The target was an HPt domain-containing protein from Janthinobacterium.

Target sequence: MRAAACRRAWSSLPSPSTTTNCAATCGPVARPTRGAAHPPEAMQPYRHIDPPQLLRAACQDLPLFRSLCQTYLDMAPAMLAHLAQAVRSGTPQAILRSSHDLRGSVALLGATALVARLTALEQLARQQERPAPDWLDGTMHLLAQVEAEVRRGMAEYAAPAPQEQQIPVSKC

Starting minibinder sequence: MSPFEKAFLRQLFKKVLRENPELEKLSKDELVDIFFRALPNDFPFLDDITKEDIKEVLDEVKSQ

In silico complex, binder last:
Amino acid sequence: MRAAACRRAWSSLPSPSTTTNCAATCGPVARPTRGAAHPPEAMQPYRHIDPPQLLRAACQDLPLFRSLCQTYLDMAPAMLAHLAQAVRSGTPQAILRSSHDLRGSVALLGATALVARLTALEQLARQQERPAPDWLDGTMHLLAQVEAEVRRGMAEYAAPAPQEQQIPVSKC
Amino acid sequence: MSPFEKAFLRQLFKKVLRENPELEKLSKDELVDIFFRALPNDFPFLDDITKEDIKEVLDEVKSQ
């Protein structure tokens, strides 16, 4: 099961024409991003999320990718508010629940640094220990960076490539 | 299942059902089984998604 298997997540379900435009692969967007060959507009690396991972989860469907990004942006404030309330209260069960919910959400985005922080918080909560006093501020800072990169991903992945040459459209 | 994972599944299932109208002929239990078998193969980063989770999402999608 490779990256192409993500495109076939629903192979028992026919893929309508809007999905990959018959590119047949995850390749176009999963271009094995081996460092920019030249930085025309500088495919700047993402430091806090993994947009290719989210695009694979969206079956290479750019409209779905954008919708998921927007959905995250809409939901993240409430998830952060719940986590902040739980951390301030020191209630282990509330911390575990709110942290688990946020961790699953940022894991889908590929935000591995936040996954690690939330995992460590959950371990502390299971031991009935509290995080450092500045833990929440640090986490809010990382979440702001994730938000910025989600917004950036929406812009960069929604913009059609200049369709030049070799129109990879030799699809089919 | 986190709130964003649930929203992800809702949007994914809407897409699949819209793009595959023949699935409307299947019972809910048959759809749940199909989706349950498909998710682990391609989304291993989704934690413990259960058939009950899938059924809940499908109920929400079809009640719109």

All structures and binding outcomes described here were predicted by computation, not measured.

The first mutant, L12Y+A38G, changed binder residues in helices 1 and 3 that both lay against the target's W10. Computed binding went down, and the starting design remained the parent sequence. Y12 reached target C59 as well as W10, but the binder shifted, and its G38, F13 and L39 lost hold of W10. The likely cost was a less complete enclosure of that large indole ring.

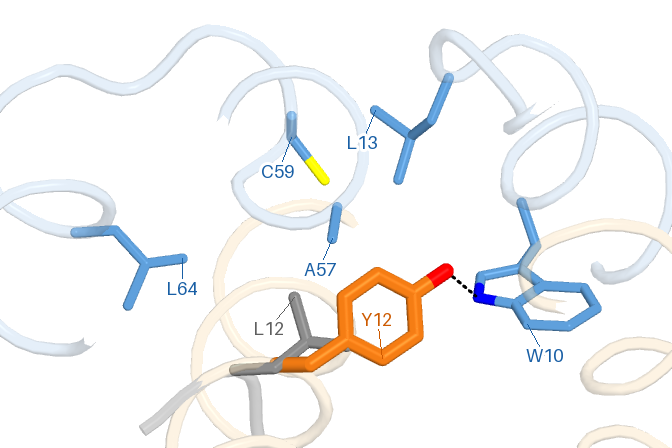
L12Y is shown with the old side chain in gray, the new one in orange, and target residues including W10 and C59 in blue. The close-ups each come from a single predicted structure, whose polar contacts are dashed; the discussion ignores those that don't recur across predictions.

In S2E+E19Y, the replaced serine had touched target D101 and hydrogen-bonded to S105, while the glutamate had rested on target P16, near the like charge of D61. Predicted affinity fell sharply. The mutant could not be placed reliably, so repulsion between binder E2 and target D101 was only a possible explanation.

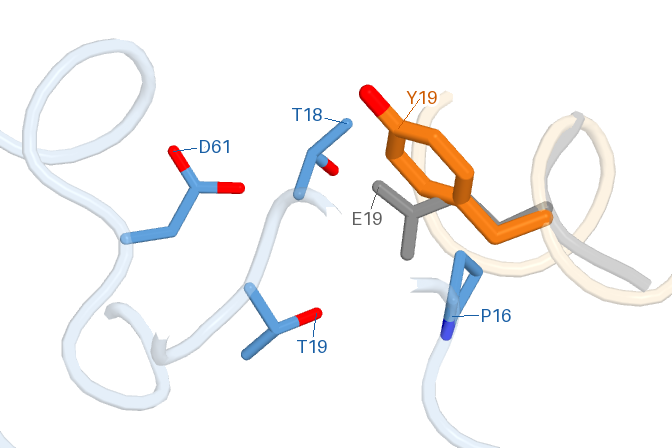
E19Y is laid onto the parent's pose, beside target P16, T18, T19 and D61.

S2N+P3V altered the same serine and the neighboring proline, which also touched target D101. This mutant ranked worse. N2 kept the hydrogen bond to target S105 and added one to the D101 backbone, while V3 moved to target M75 in a shifted pose. Losing proline's rigidity at the start of helix 1 may have outweighed the added bond.

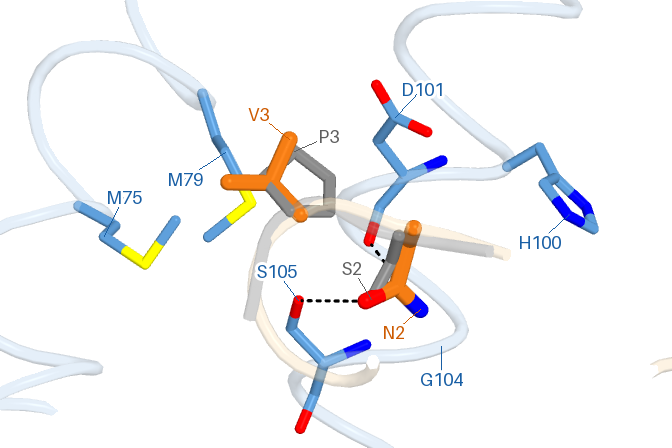
S2N+P3V is shown near target M75, D101 and S105.

S2A+F8Y removed the hydroxyl that bonded to target S105 and added one to a helix 1 ring lying against target A57, L68 and L108. Computed binding went up, and the mutant became the parent sequence. A2 still touched target D101, and binder F45 gained target A107. Y8 preserved the ring's contacts and hydrogen-bonded to the A57 backbone, plausibly anchoring the helix, although the mutations were not tested separately.

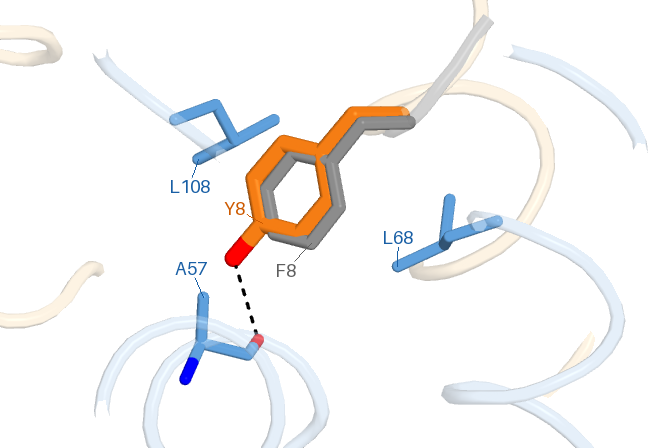
F8Y is shown with target A57, L68 and L108.

F4R+E19W replaced a binder phenylalanine nestled among target T71, Y72, M75, S105 and L108, along with the glutamate near target D61. The pair was predicted to weaken binding greatly. No dependable arrangement emerged, but putting a charged arginine into a largely nonpolar pocket was the likeliest cause.

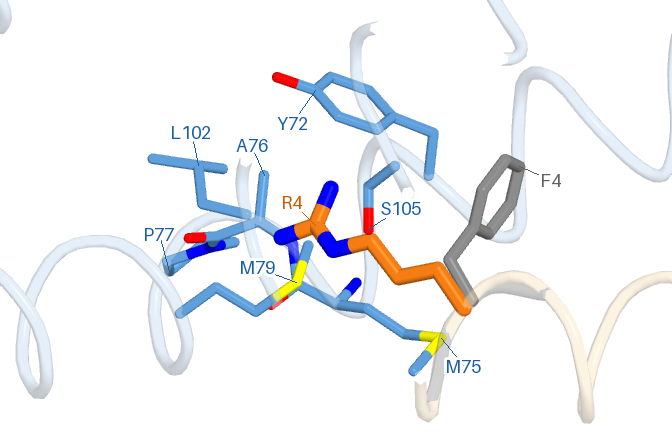
F4R is superimposed on the parent's pose, near target Y72, M75, M79 and S105.

Y8F+F13G took away the hydroxyl bonded to target A57 and a side chain that only grazed target W10. Predicted affinity fell. F8 retained the nonpolar contacts without the hydrogen bond, G13 made no lasting contact, and binder F45 left target A107. This supported a role for the Y8 hydroxyl, though glycine could also have loosened helix 1.

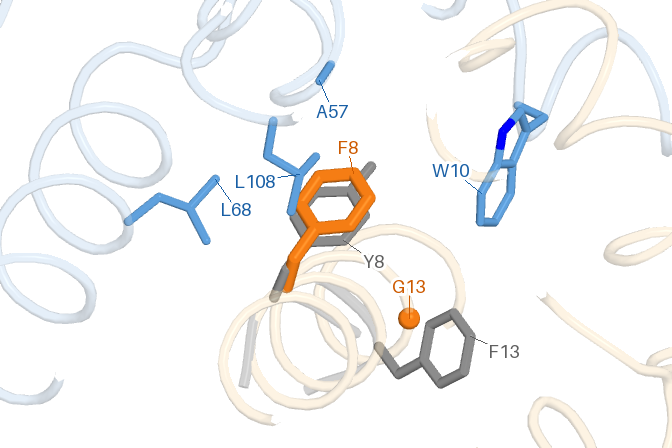
Y8F+F13G is shown with target W10, A57, L68 and L108.

Q11M+L12W changed adjacent residues of helix 1. Q11 had hydrogen-bonded to target S67 and T71 and touched L68, while L12 had leaned on target W10. The mutant ranked far worse. M11 met target L64, S67 and L68 without those bonds, W12 only brushed target W10, and binder A38 lost W10 as the pose moved. Methionine probably could not stand in for an amide facing hydroxyl groups, and tryptophan may have been too bulky.

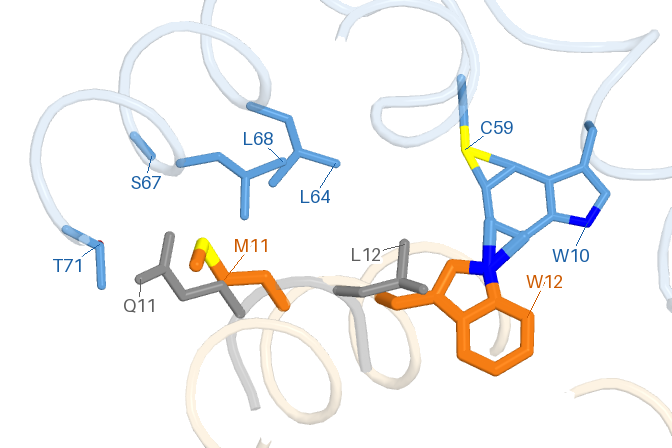
Q11M+L12W is shown among target W10, L64, S67, L68 and T71.

P3Y+F4R+A38F replaced the proline beside target D101, the phenylalanine in the pocket, and an alanine that met target W10 through both packing and a backbone hydrogen bond. Computed binding went down steeply. The binder's position was too uncertain to assign contacts, but a second large loss with F4R pointed toward the arginine.

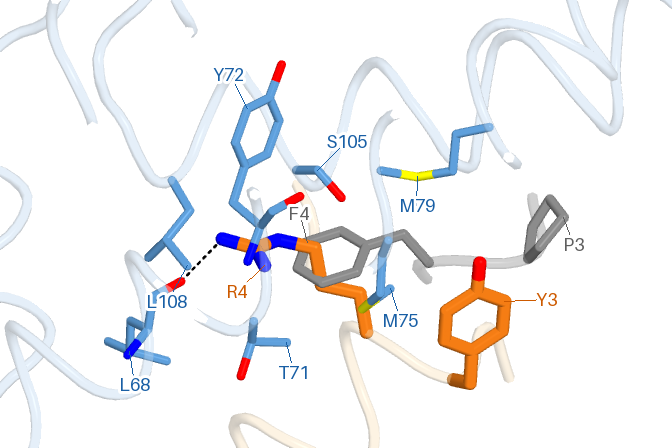
F4R and P3Y are shown with target T71, Y72, M75 and L108.

In K15Y+N20Q, the original lysine had formed a salt bridge with target D61 and touched L64, whereas the loop asparagine had no steady partner. Predicted affinity rose, and both mutations entered the parent sequence. In a shifted pose, Y15 spread across target L13, C59, D61 and L64, Q20 hydrogen-bonded to the backbone of target A9, and binder F45 reached target G104. The broader aromatic contact, the new bond or both apparently outweighed the lost salt bridge.

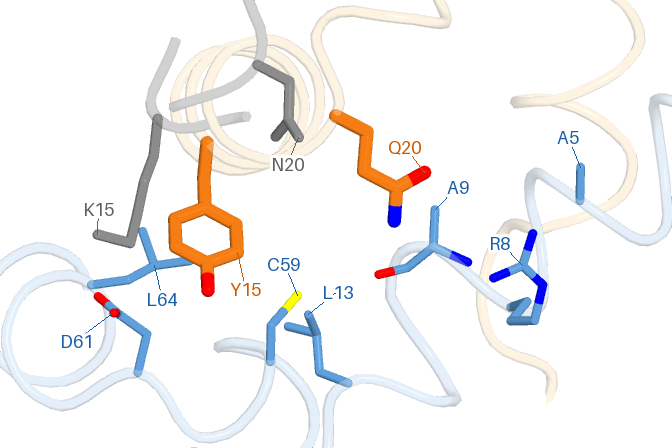
K15Y+N20Q is shown with target A9, L13, C59, D61 and L64.

E5N+A38S+F43V involved a glutamate that skimmed target H100, the alanine at target W10, and a loop phenylalanine against target Q53 and A57. Computed binding was essentially unchanged, so the parent sequence was kept. N5 touched target G104, S38 stayed on W10, and V43 met target Q53 and L108. The shifted binder also formed a salt bridge from its D42 to target R56, so gains and losses may have balanced.

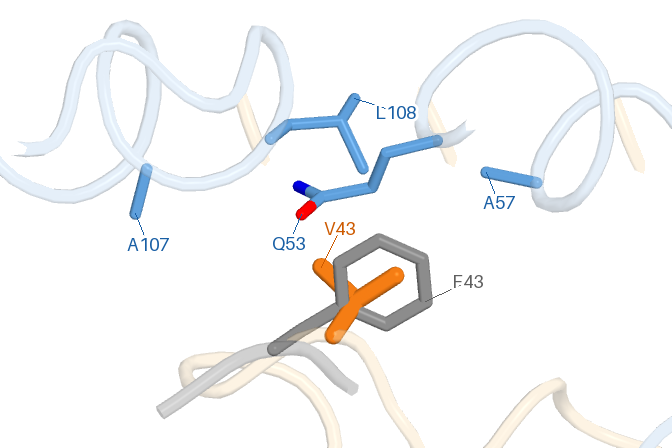
F43V is shown near target Q53, A57, A107 and L108.

Y8R+F45Y exchanged the tyrosine bonded to target A57 and a loop ring that covered target G104, A107 and L108. Predicted affinity dropped a long way. Of these target partners, R8 kept only L108 and Y45 only A107, while binder Q11 lost its hydrogen bond to target T71. A flexible, charged side chain at position 8 probably could not reproduce the ring's fit against target A57 and L68.

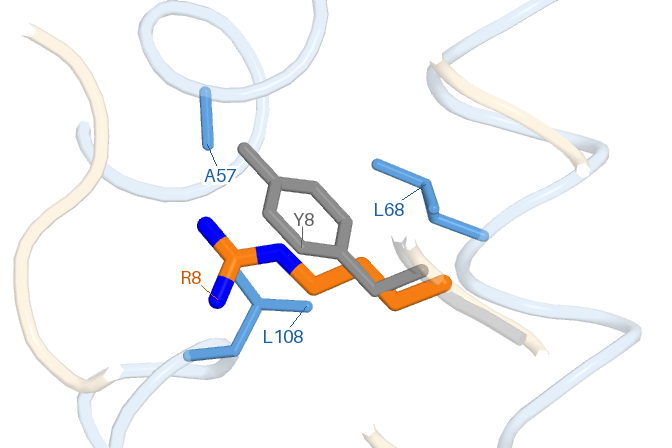
Y8R is shown with target A57, L68 and L108.

E30R+A38E changed two positions in helix 3, the first without a steady target contact and the second against target W10. The mutant ranked about the same and was not carried forward. R30 likewise found no partner, while E38 touched target C6, R7 and W10 but lacked the backbone hydrogen bond. This edge of the interface seemed to accommodate a charged side chain without clear benefit.

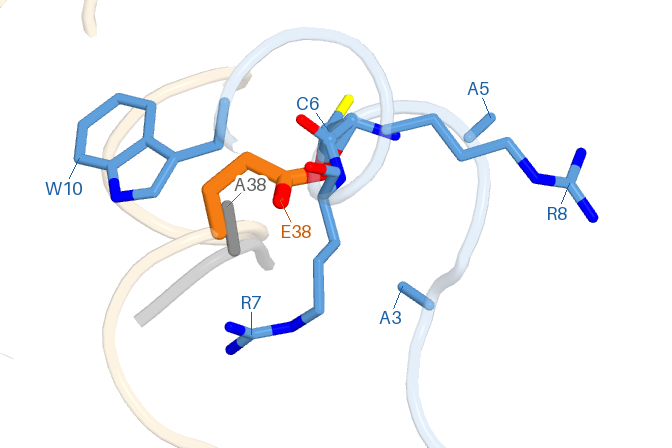
A38E is shown beside target C6, R7 and W10.

F4S+F13I+R37M replaced the pocket phenylalanine, another phenylalanine resting on target W10, and an arginine whose backbone bonded to target R7. Together they were predicted to weaken binding. S4 hydrogen-bonded to target D101 and S105, I13 and M37 made no lasting contact, and binder Y8 moved from target A57 toward T71 and S105. The new polar bonds apparently did not repay the lost aromatic packing.

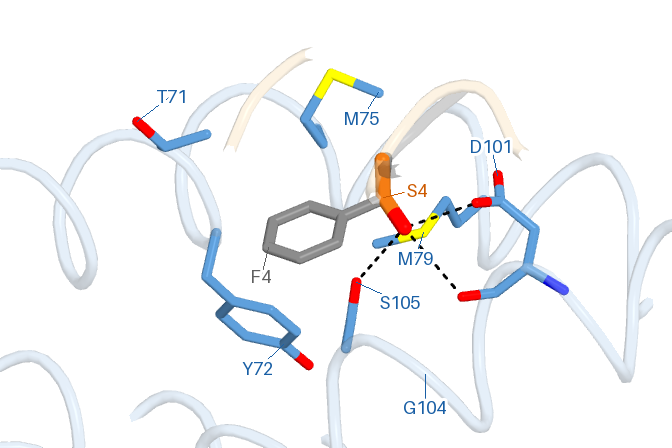
F4S is shown with target Y72, M75, M79, D101 and S105.

A7G+Y15F trimmed an alanine in faint contact with target T71 and M75, and the tyrosine lying across target L13, C59, D61 and L64. Computed binding went down. G7 lost its slight contacts, but F15 kept the same partners in a shifted pose, so the contacts offered little explanation. Glycine may have destabilized the helix, or the tyrosine hydroxyl may have suited the surroundings of D61.

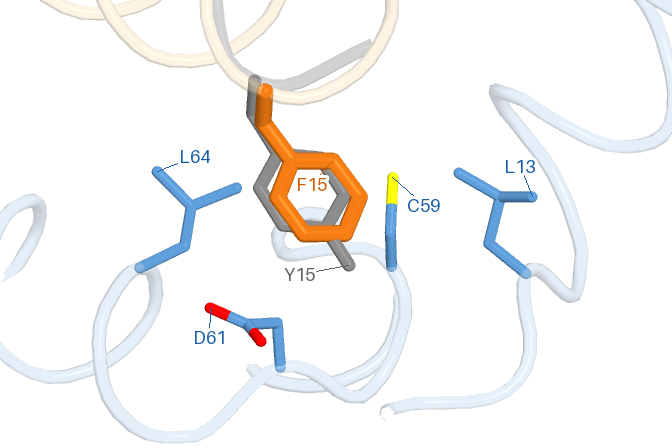
Y15F is shown with target L13, C59, D61 and L64.

In I34M+A38P+F45M, the outgoing isoleucine had touched target C6, the alanine target W10, and the phenylalanine target G104, A107 and L108. The combination was predicted to strengthen binding and became the parent sequence. As the pose shifted, M34 met target W10 and S11, P38 met target A9 and W10, and binder F43 also reached W10. M45 lay against target Q53, A107 and L108. Fuller enclosure of the indole was a plausible reason, but no single mutation could be credited.

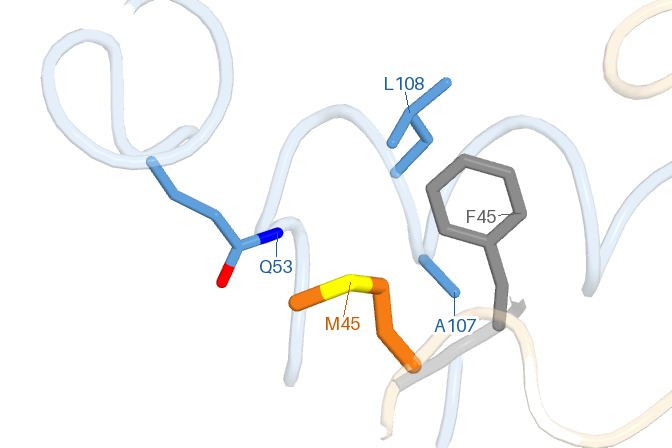
F45M is shown near target Q53, A107 and L108, with the old binder laid onto the new pose.

F4M+E19D+F43L altered the pocket phenylalanine, a glutamate now without a steady partner, and the ring against target W10 and A57. This mutant ranked far below the parent sequence. M4 stayed in the pocket but traded target M75 for L68, L43 lost W10, and D19 only grazed target R8. Binder L46 and D48 also let go of target L108 and H100, respectively. Nonpolar character alone seemed a poor substitute for the shape of the rings.

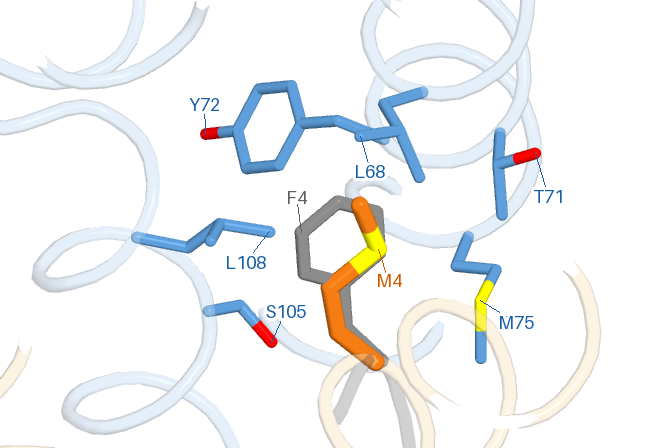
F4M is shown among target L68, T71, Y72, M75, S105 and L108.

V16L+P38W enlarged a valine that lightly touched target C6 and C59, and the proline against target A9 and W10. Predicted affinity fell. L16 merely brushed C59, and W38 kept W10 but lost A9. The compact proline may have fitted beside the target's indole better than a second bulky ring did.

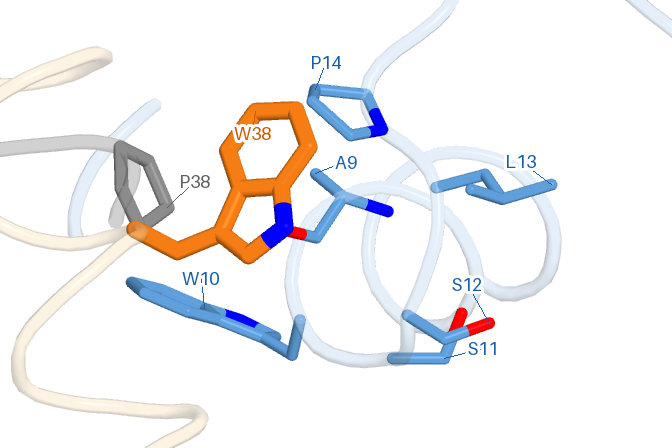
P38W is shown beside target A9, W10 and S11.

F4N+L23H replaced the ring held among target T71, Y72, M75, S105 and L108, and a helix 2 leucine with no steady target contact. Computed binding went down by a wide margin. N4 lay instead against target M75, M79 and D101, H23 skimmed target L13, and binder A2 and P3 lost D101. A small polar amide probably could not fill the pocket and hold the start of helix 1 in place.

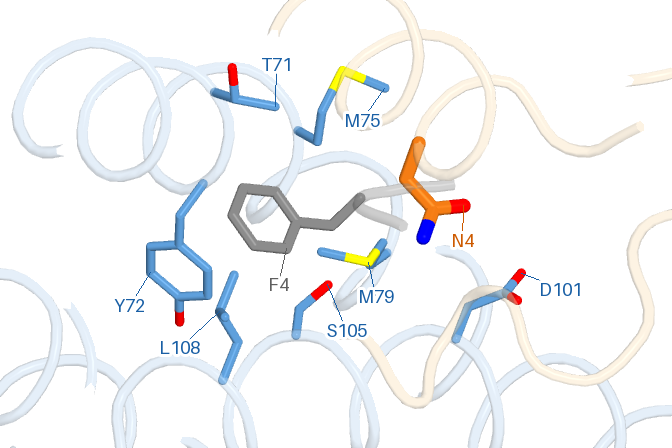
F4N is shown with target Y72, M75, M79, D101 and L108.

The best design carried S2A+F8Y+K15Y+N20Q+I34M+A38P+F45M. It ranked far better than the starting design, and its interface was predicted with confidence.

Final sequence: MAPFEKAYLRQLFKYVLREQPELEKLSKDELVDMFFRPLPNDFPMLDDITKEDIKEVLDEVKSQ

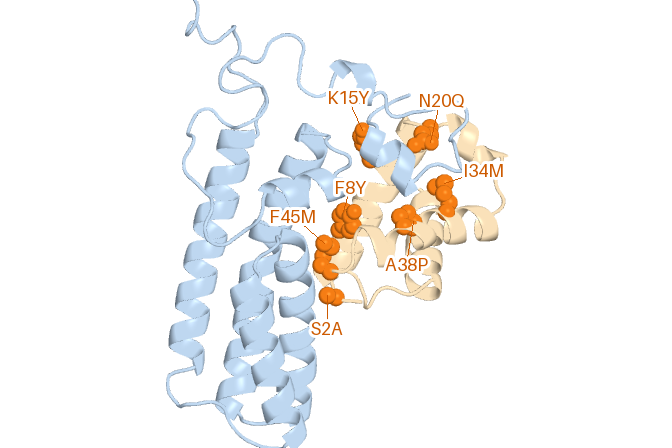
The whole final complex is shown with the target in pale blue, the binder in pale orange, and side chains that differ from the start as orange spheres.

The predictions favored a binder whose helix 1 combined aromatic packing with well-placed hydrogen bonds. Position 4 did best as phenylalanine, in the pocket formed by target T71, Y72, M75, S105 and L108. The preferred sequences had tyrosine at 8, covering target L68 and L108 and bonding to the A57 backbone, glutamine at 11 for target S67 and T71, and tyrosine at 15 across target C59, D61 and L64. They also surrounded target W10 with nonpolar side chains, here binder L12, M34, F35, P38 and F43, and set a nonpolar loop residue, M45, against target A107 and L108.

Because the mutations came in groups, individual preferences remained inferences. The predictions disfavored mutants with any tested replacement for binder F4, arginine at 8, loss of the amide at 11, large rings at 12 or 38, glycine within the helices, or an acidic residue at 2 beside target D101.